The target is an FG-GAP repeat-containing protein from Methylobacterium, possibly a single domain of it. Its site is built mostly from loops, with a glycine and a methionine at the centre, a histidine to one side and a pair of glutamates to the other.

Target sequence: MIRTGLFWASFVAILAASPVGAQSKAAAYLIQQAISEGCESHRGTMDASGAIERDLDGDGVPDLIIADDGLRCSGPSPRSINCGMQVCSVTFYLRRGPLLRKVHDMLGAGLSVGSERIPKVHMYAHGGRRGFVRWNGSRFD

Starting binder, a 69-residue helical miniprotein: MLTIKEIDEIFDRMIDYYKKNGKYEEIKSDVEEYKKFLKLFLDGKYDARKYRKFRIIALEFLEFEKSLK

Structure prediction before any mutation:
């Protein structure tokens, strides 16, 4: 009687178990700080639309946009304190080594990030006019 | 940094714009909240959270106003 002790190396590639869309530690910290600031003494959550990790300057590493229109606060004011009438704060961070460095902020809403290597970041302004900003090598404009 | 005087001047222009365009109801609630805040502020009852909110609204209108030119 021959026993074939074949173990399948069941390396299930933890292929999809890696957290696709998982935040870096620096991004998670900044998102939590944005929730704390925007909701003040209340609890809050950030929709995916408000925390976008994407290569924004073409250097191959993910950067971060925090858009307060994706923030939902508990309590009497469900919107972030960083929101006005129609638009909210949008803050841009570029990864520089282990840190995410704030490089730009503005007002906007309804963010979408294009598919280009250095993408356009589309949003609308008060009054509904649409526009975009894009990294130009030294700043967003 | 916008001062309370500058915020108030921007609110006056915002009110005028929305009334002239027949859209005052869109901002009426924010304006009523602002006026309550301003009374308290002038009475020395400062609310930093409200100040931040109305500064952001003022900046939002200021940017919109510039876009009309």
């Amino acid at each position: 009687m021959i026993r074939t002790g074949l173990f399948w190396a069941s390396f299930v590639a933890i292929l999809a178990a890696s957290p696709v869309g998982a935040q870096s530690k620096a991004a998670a910290y900044l998102i939590q700080q944005a929730i704390s600031e925007g909701c003040e003494s209340h609890r809050g959550t950030m929709d995916a639309s408000g925390a976008i990790e994407r290569d924004l300057d073409g250097d191959g590493v993910p950067d971060l946009i925090i858009a307060d229109d994706g923030l939902r606060c508990s309590g009497p004011s469900p919107r972030s304190i960083n929101c006005g009438m129609q638009v909210c704060s949008v803050t841009f961070y570029l990864r520089r080594g282990p840190l995410l460095r704030k490089v730009h902020d503005m007002l906007g809403a309804g963010l979408s990030v294009g598919s280009e290597r250095i993408p356009k970041v589309h949003m609308y302004a008060h009054g509904g006019r649409r526009g975009f900003v894009r990294w130009n090598g030294s700043r967003f404009d | 940094m916008l001062t309370i005087k500058e915020i108030d001047e921007i609110f006056d222009r915002m009110i005028d714009y929305y009334k002239k365009n027949g859209k005052y109801e869109e901002i009426k609630s924010d304006v009523e909240e602002y006026k309550k805040f301003l009374k308290l502020f002038l009475d020395g009852k400062y609310d930093a959270r409200k100040y931040r909110k109305f500064r952001i609204i003022a900046l939002e209108f200021l940017e919109f106003e510039k876009s009309l030119k």

The binder presents mainly its third helix, which runs from the target's Glu37 and Glu40, along the loop from Ile81 to Val87, to His126 and Gly127. From the first two helices, Met14 and Ile27 rest on target Met85, and Tyr18 hydrogen-bonds to target His126. All the structures and outcomes here are computed predictions for the interface, and none is measured. The starting design is our first baseline, and substitutions always refer to the binder.

Trial 1 is p.Ile56Gln/p.Glu63Tyr. Ile56 lies against target Asn82, while Glu63 only grazes target Leu107. Predicted affinity falls sharply. Yet Gln56 hydrogen-bonds to the target's Asn82 backbone and Ser89 and reaches Cys83, and Tyr63 settles on Leu107. These added contacts do not explain the loss, and either substitution could be responsible.

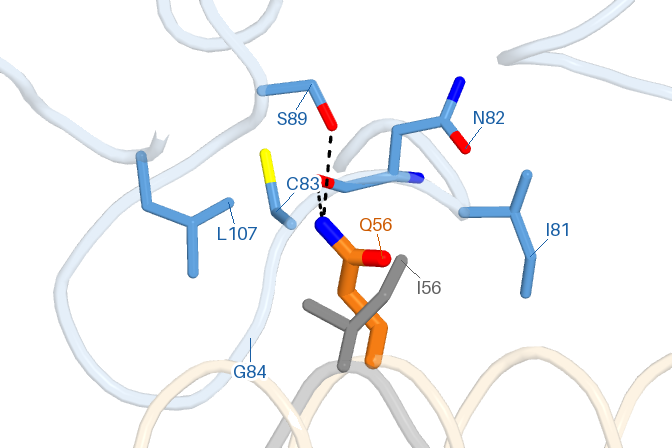
The p.Ile56Gln substitution near target Asn82, Cys83 and Ser89, with the old side chain in gray, the new one in orange and target residues in blue. Here and below, any dashes link polar atoms that lie close in one sampled model; the text counts only contacts that most of the models share.

Trial 2 is p.Arg52Thr/p.Glu60Ala. Arg52 forms a salt bridge with target Glu37 and a hydrogen bond to Asn82. Glu60 nestles against target Gly84, Met85, Val87 and His126, hydrogen-bonding to His126 and to the backbone of Met85, Gln86 and Val87. Binding is estimated to weaken. Thr52 hardly reaches the target and Ala60 keeps only its contact with His126, although binder Asp30 now leans on Met85. Two sets of polar interactions vanish together, and both may matter.

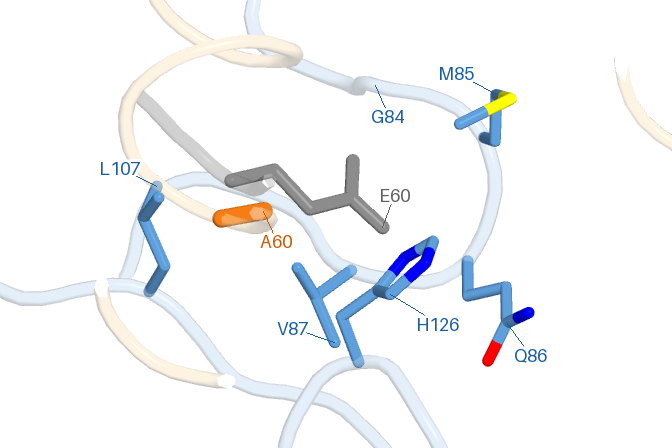
The p.Glu60Ala substitution beside target Met85, Gln86, Val87 and His126.

Trial 3, p.Asp30His/p.Glu60Asp, changes a residue that brushes target Met85 and the glutamate that grips the loop backbone. The interface is likely far worse than the baseline's. No reliable bound arrangement emerges. Aspartate keeps the charge but is one methylene shorter, so it may fall short of the backbone NH groups, though His30 could share the blame.

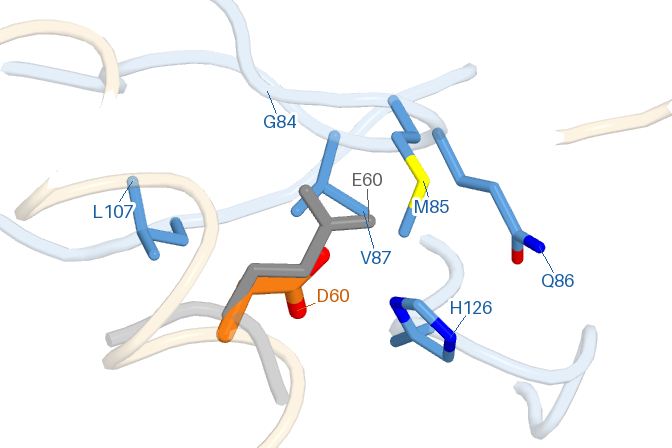
The p.Glu60Asp substitution beside target Met85, Gln86, Val87 and His126.

Trial 4 is p.Ser67Asp, at a serine that just skims target Arg129. Predicted affinity holds about level. Asp67 makes a salt bridge with Arg129, but the one between binder Arg49 and target Glu40 disappears. The two may cancel, or a charge pair at the rim may simply be worth little. We keep Ser67.

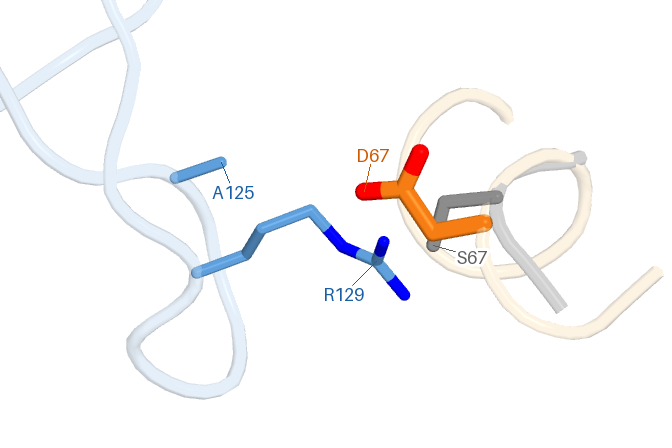
The p.Ser67Asp substitution near target Ala125 and Arg129.

Trial 5, p.Tyr18Trp/p.Glu60Tyr, replaces both residues that hydrogen-bond to target His126. The calculation suggests much weaker binding. The binder cannot be placed with confidence. A tyrosine probably cannot mimic a carboxylate tucked against a backbone, and tryptophan lacks Tyr18's hydroxyl, but we cannot separate the two effects.

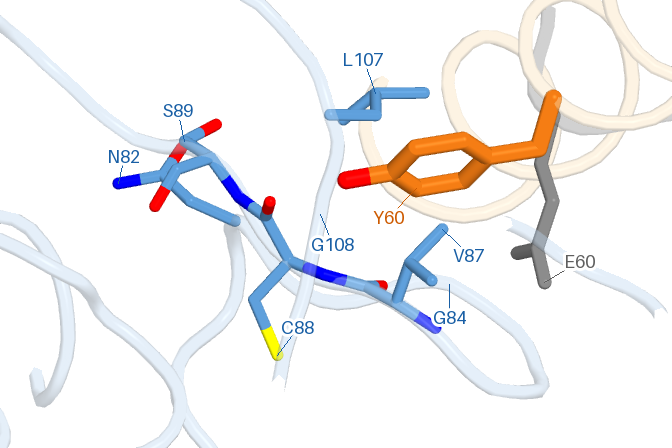
The p.Glu60Tyr substitution, with the variant laid onto the earlier design's pose, near target Asn82, Gly84, Val87 and Leu107.

Trial 6 is p.Phe64Gln, at the ring that covers target His126 and Gly127. The modelled interface is much poorer than the baseline's. There is no dependable pose to inspect. Glycine leaves its backbone open to a flat ring, and a flexible amide is probably a poor replacement on that surface.

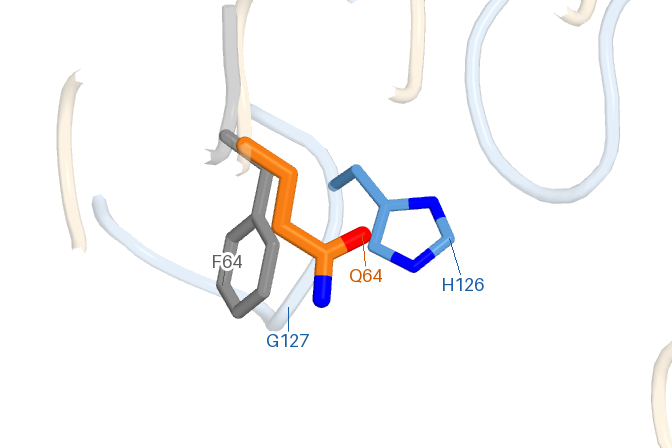
The p.Phe64Gln substitution beside target His126 and Gly127.

Trial 7, p.Arg52Lys, alters the partner of target Glu37 and Asn82. Expected affinity is essentially maintained. Lys52 reproduces both the salt bridge and the hydrogen bond, so either long, positive side chain seems to serve. Arg52 stays in the baseline.

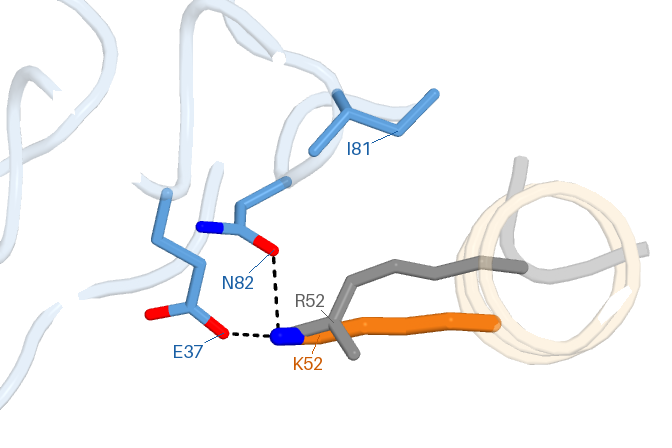
The p.Arg52Lys substitution near target Glu37, Ile81 and Asn82.

Trial 8 is p.Ile56Glu, again at the side chain resting on target Asn82. We estimate a large loss of binding. The prediction settles on no convincing complex. A carboxylate is costly to strip of water, and here it probably finds nothing to repay that cost.

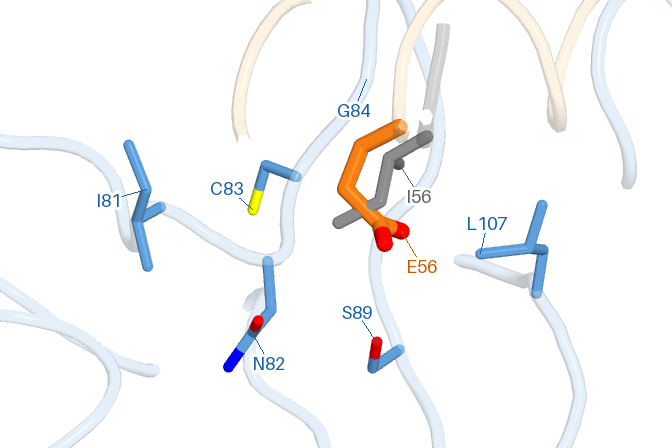
The p.Ile56Glu substitution near target Asn82, Cys83 and Ser89.

Trial 9, p.Phe64Glu, puts an acid in place of the ring on target His126 and Gly127. The interface is likely far inferior to the baseline's. Again the docking is uncertain. Since neutral glutamine also does badly, losing the ring seems reason enough, whatever the charge adds.

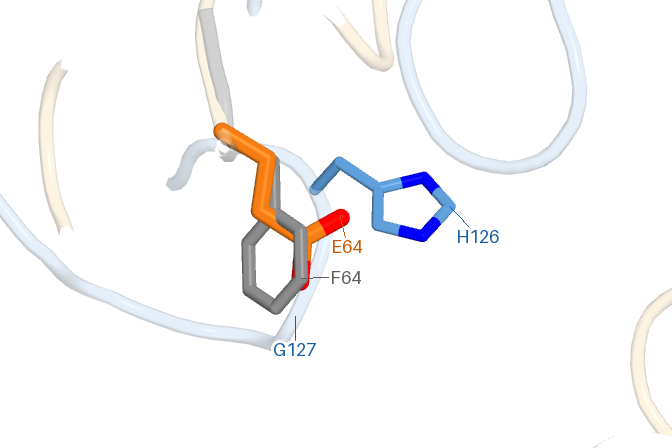
The p.Phe64Glu substitution beside target His126 and Gly127.

Trial 10 is p.Arg49Asn/p.Phe64Tyr. Arg49 lies on target Glu40 and Ile81, forming a salt bridge with the former, and Phe64 covers His126 and Gly127. Predicted affinity improves. Asn49 touches the same two residues, with a hydrogen bond replacing the salt bridge, and Tyr64 preserves the ring's contacts, while binder Arg52 loses its hydrogen bond to Asn82. The contacts offer no clear reason for the gain, and neither substitution can claim it alone. Both go forward as the new baseline.

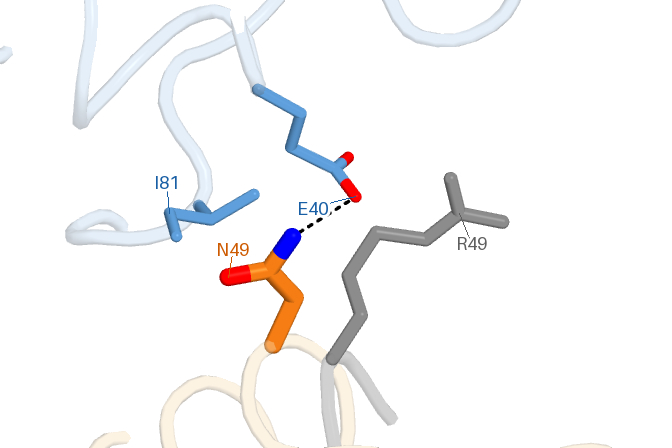
The p.Arg49Asn substitution beside target Glu40 and Ile81.

Trial 11, p.Tyr64Leu, exchanges the ring over target His126 and Gly127 for a branched aliphatic group. Binding is computed to diminish. Leu64 still meets His126 but no longer Gly127. Hydrophobicity apparently does part of the job, while spanning both residues takes the breadth of a ring.

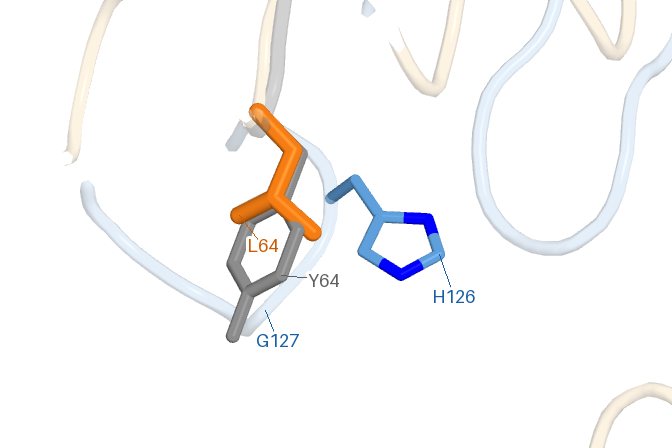
The p.Tyr64Leu substitution beside target His126 and Gly127.

Trial 12 is p.Ile27Val/p.Glu60Tyr. In this baseline Ile27 only lightly touches target Met85, and Glu60 retains its bonds to the loop backbone and His126. The predicted interface falls well below the baseline's. No trustworthy pose is found. Tyr60 is the likelier cause, being shared with trial 5, although it is never tested alone.

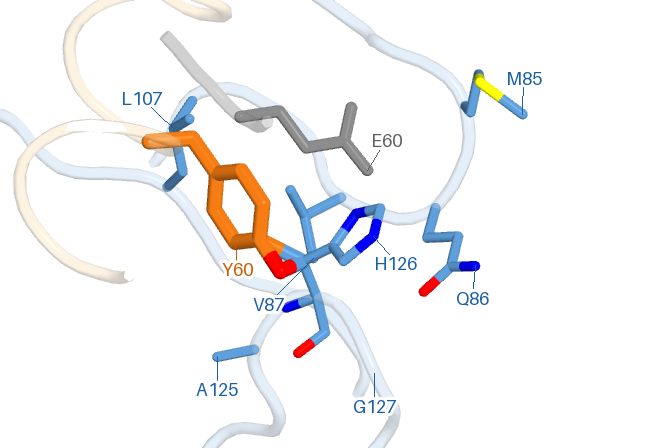
The p.Glu60Tyr substitution near target Met85, Gln86, Val87 and His126.

Trial 13 is p.Ile57His/p.Tyr64Gln. Ile57 sits on target Gly84 and Met85, and Tyr64 on His126 and Gly127. Modelled affinity drops steeply. His57 keeps Gly84 but loses Met85, Gln64 hydrogen-bonds to His126 but leaves Gly127, and binder Ile56 picks up Cys83. The new bond seems poor compensation for the lost packing. Gln64 is already damaging by itself in trial 6, so the cost of His57 is unclear.

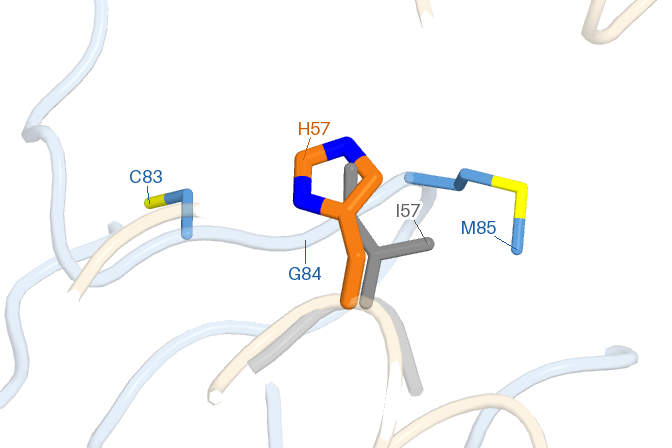
The p.Ile57His substitution beside target Cys83, Gly84 and Met85.

Trial 14, p.Ile10Thr/p.Ile56Val, pairs a first-helix residue that has no persistent target contact with the isoleucine on target Asn82. Estimated binding scarcely changes. Thr10 also stays clear of the target, and Val56 touches both Asn82 and Cys83. Neither substitution is retained.

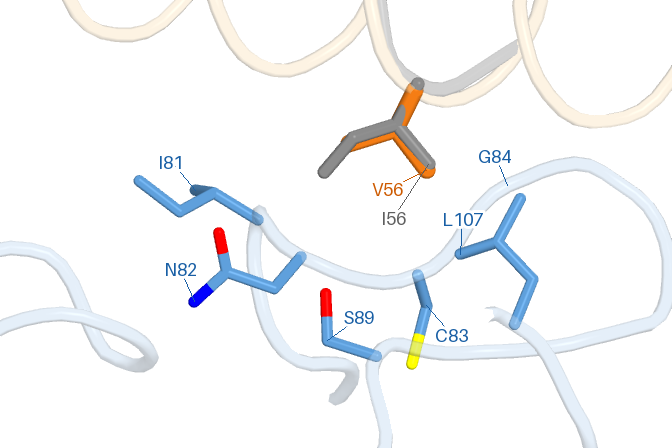
The p.Ile56Val substitution near target Asn82, Cys83 and Ser89.

Trial 15 applies p.Ile56Val alone, trimming the side chain that meets target Asn82. The interface is likely equal to the baseline's. Val56 again contacts Asn82 and Cys83, so either branched hydrophobe appears to fit, and Thr10 was probably close to neutral. We keep Ile56.

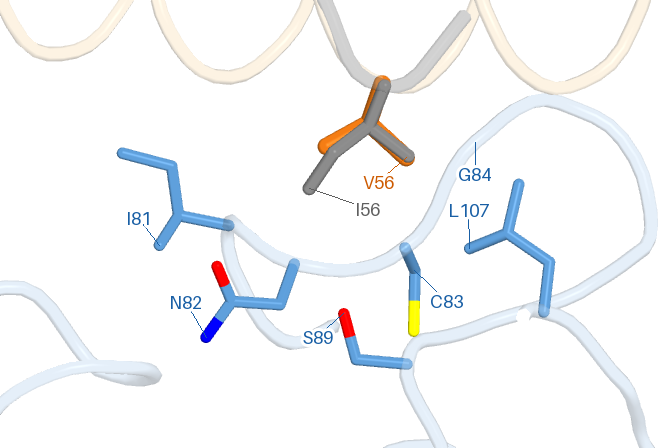
The p.Ile56Val substitution on its own, near target Asn82, Cys83 and Ser89.

Trial 16 is p.Tyr64Asp, at the contact with target His126 and Gly127. Predicted affinity is greatly reduced. The binder has no well-defined position. Short and charged, aspartate presumably cannot cover this patch, consistent with the other polar, nonaromatic residues tried here.

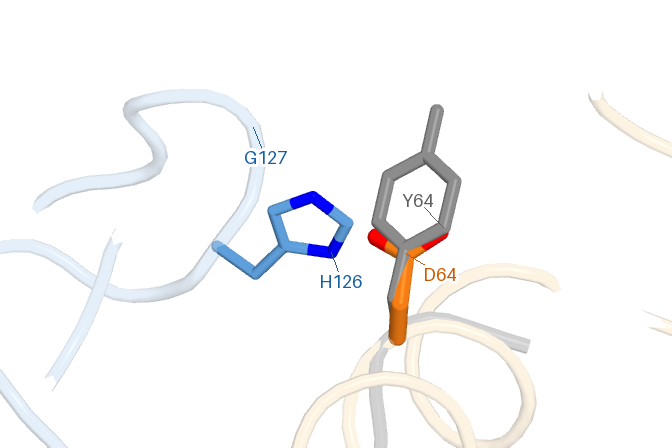
The p.Tyr64Asp substitution beside target His126 and Gly127.

Trial 17, p.Glu60Asp/p.Glu63Gln, shortens the glutamate bound to the target's loop backbone and neutralizes the one skirting Leu107. The calculation points to a severe loss of binding. The bound geometry is again unresolved. Asp60 has now fared badly with two different companions, which suggests that reach matters as well as charge.

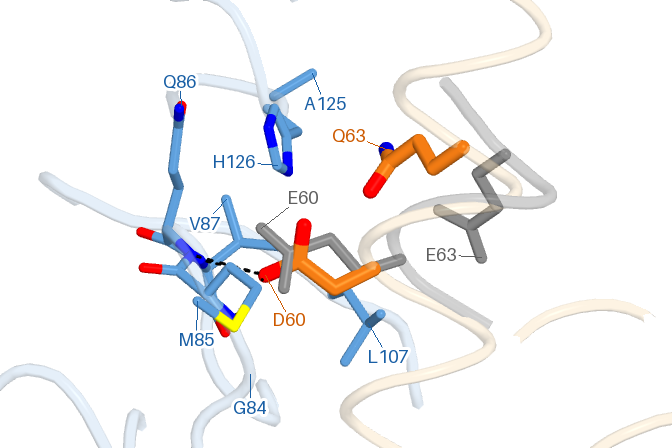
The p.Glu60Asp/p.Glu63Gln substitutions near target Met85, Gln86, Val87, Leu107 and His126.

Trial 18 is p.Asp30Tyr, at the second-helix aspartate that makes only glancing contact with target Met85. The interface is likely better than the baseline's. Tyr30 packs against Met85, joining binder Met14, Ile27 and Ile57. Aromatic rings pair well with methionine's thioether, and fuller burial of that side chain plausibly explains the gain. The substitution is kept.

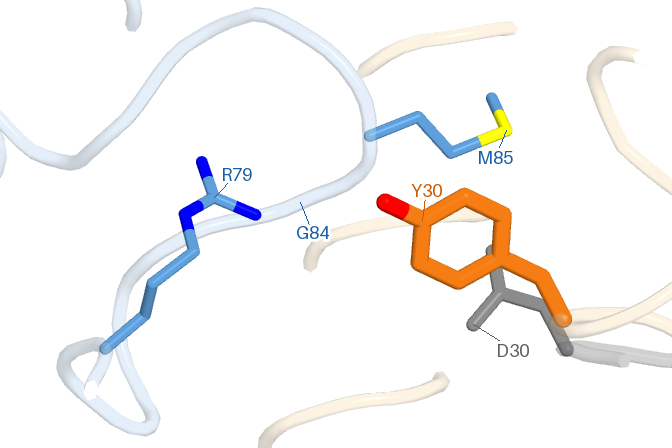
The p.Asp30Tyr substitution near target Arg79, Gly84 and Met85.

The best design overall is therefore p.Asp30Tyr/p.Arg49Asn/p.Phe64Tyr, with a confidently modelled interface and predicted binding far better than at the start.

Final sequence: MLTIKEIDEIFDRMIDYYKKNGKYEEIKSYVEEYKKFLKLFLDGKYDANKYRKFRIIALEFLEYEKSLK

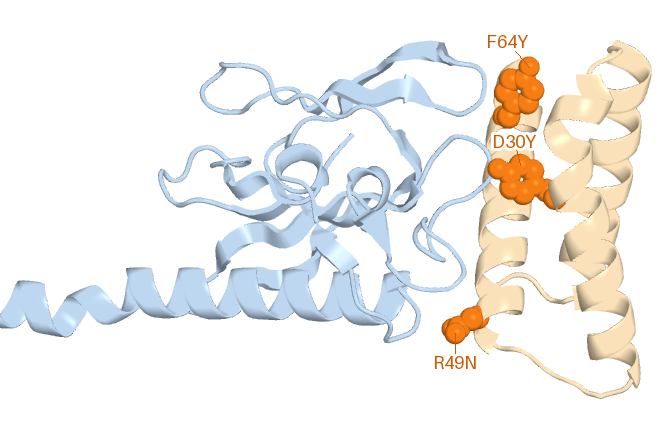
The whole final complex, with the target in pale blue, the binder in pale orange and the side chains that differ from the start as orange spheres.

For this target, the predictions favor three central features. One is a glutamate at binder position 60, long enough to bond to the target's Met85–Val87 backbone and His126. Every variant lacking it fares worse, though each carries a second change. Another is an aromatic ring at 64, phenylalanine or tyrosine, across target His126 and Gly127. The third is a largely nonpolar enclosure for target Met85, built from Met14, Ile27 and Ile57 and improved by tyrosine at 30.

Around these, the predictions favor isoleucine or valine at 56 and accept arginine or lysine at 52, opposite target Glu37. Position 49 can meet target Glu40 with a neutral asparagine, and Tyr18 keeps its hydrogen bond to His126, though neither is tested alone. They argue against shortening or enlarging Glu60, putting an acid at 56, or giving up the ring at 64. An extra polar contact is no guarantee of progress, as the salt bridge to target Arg129 brings no predicted net gain.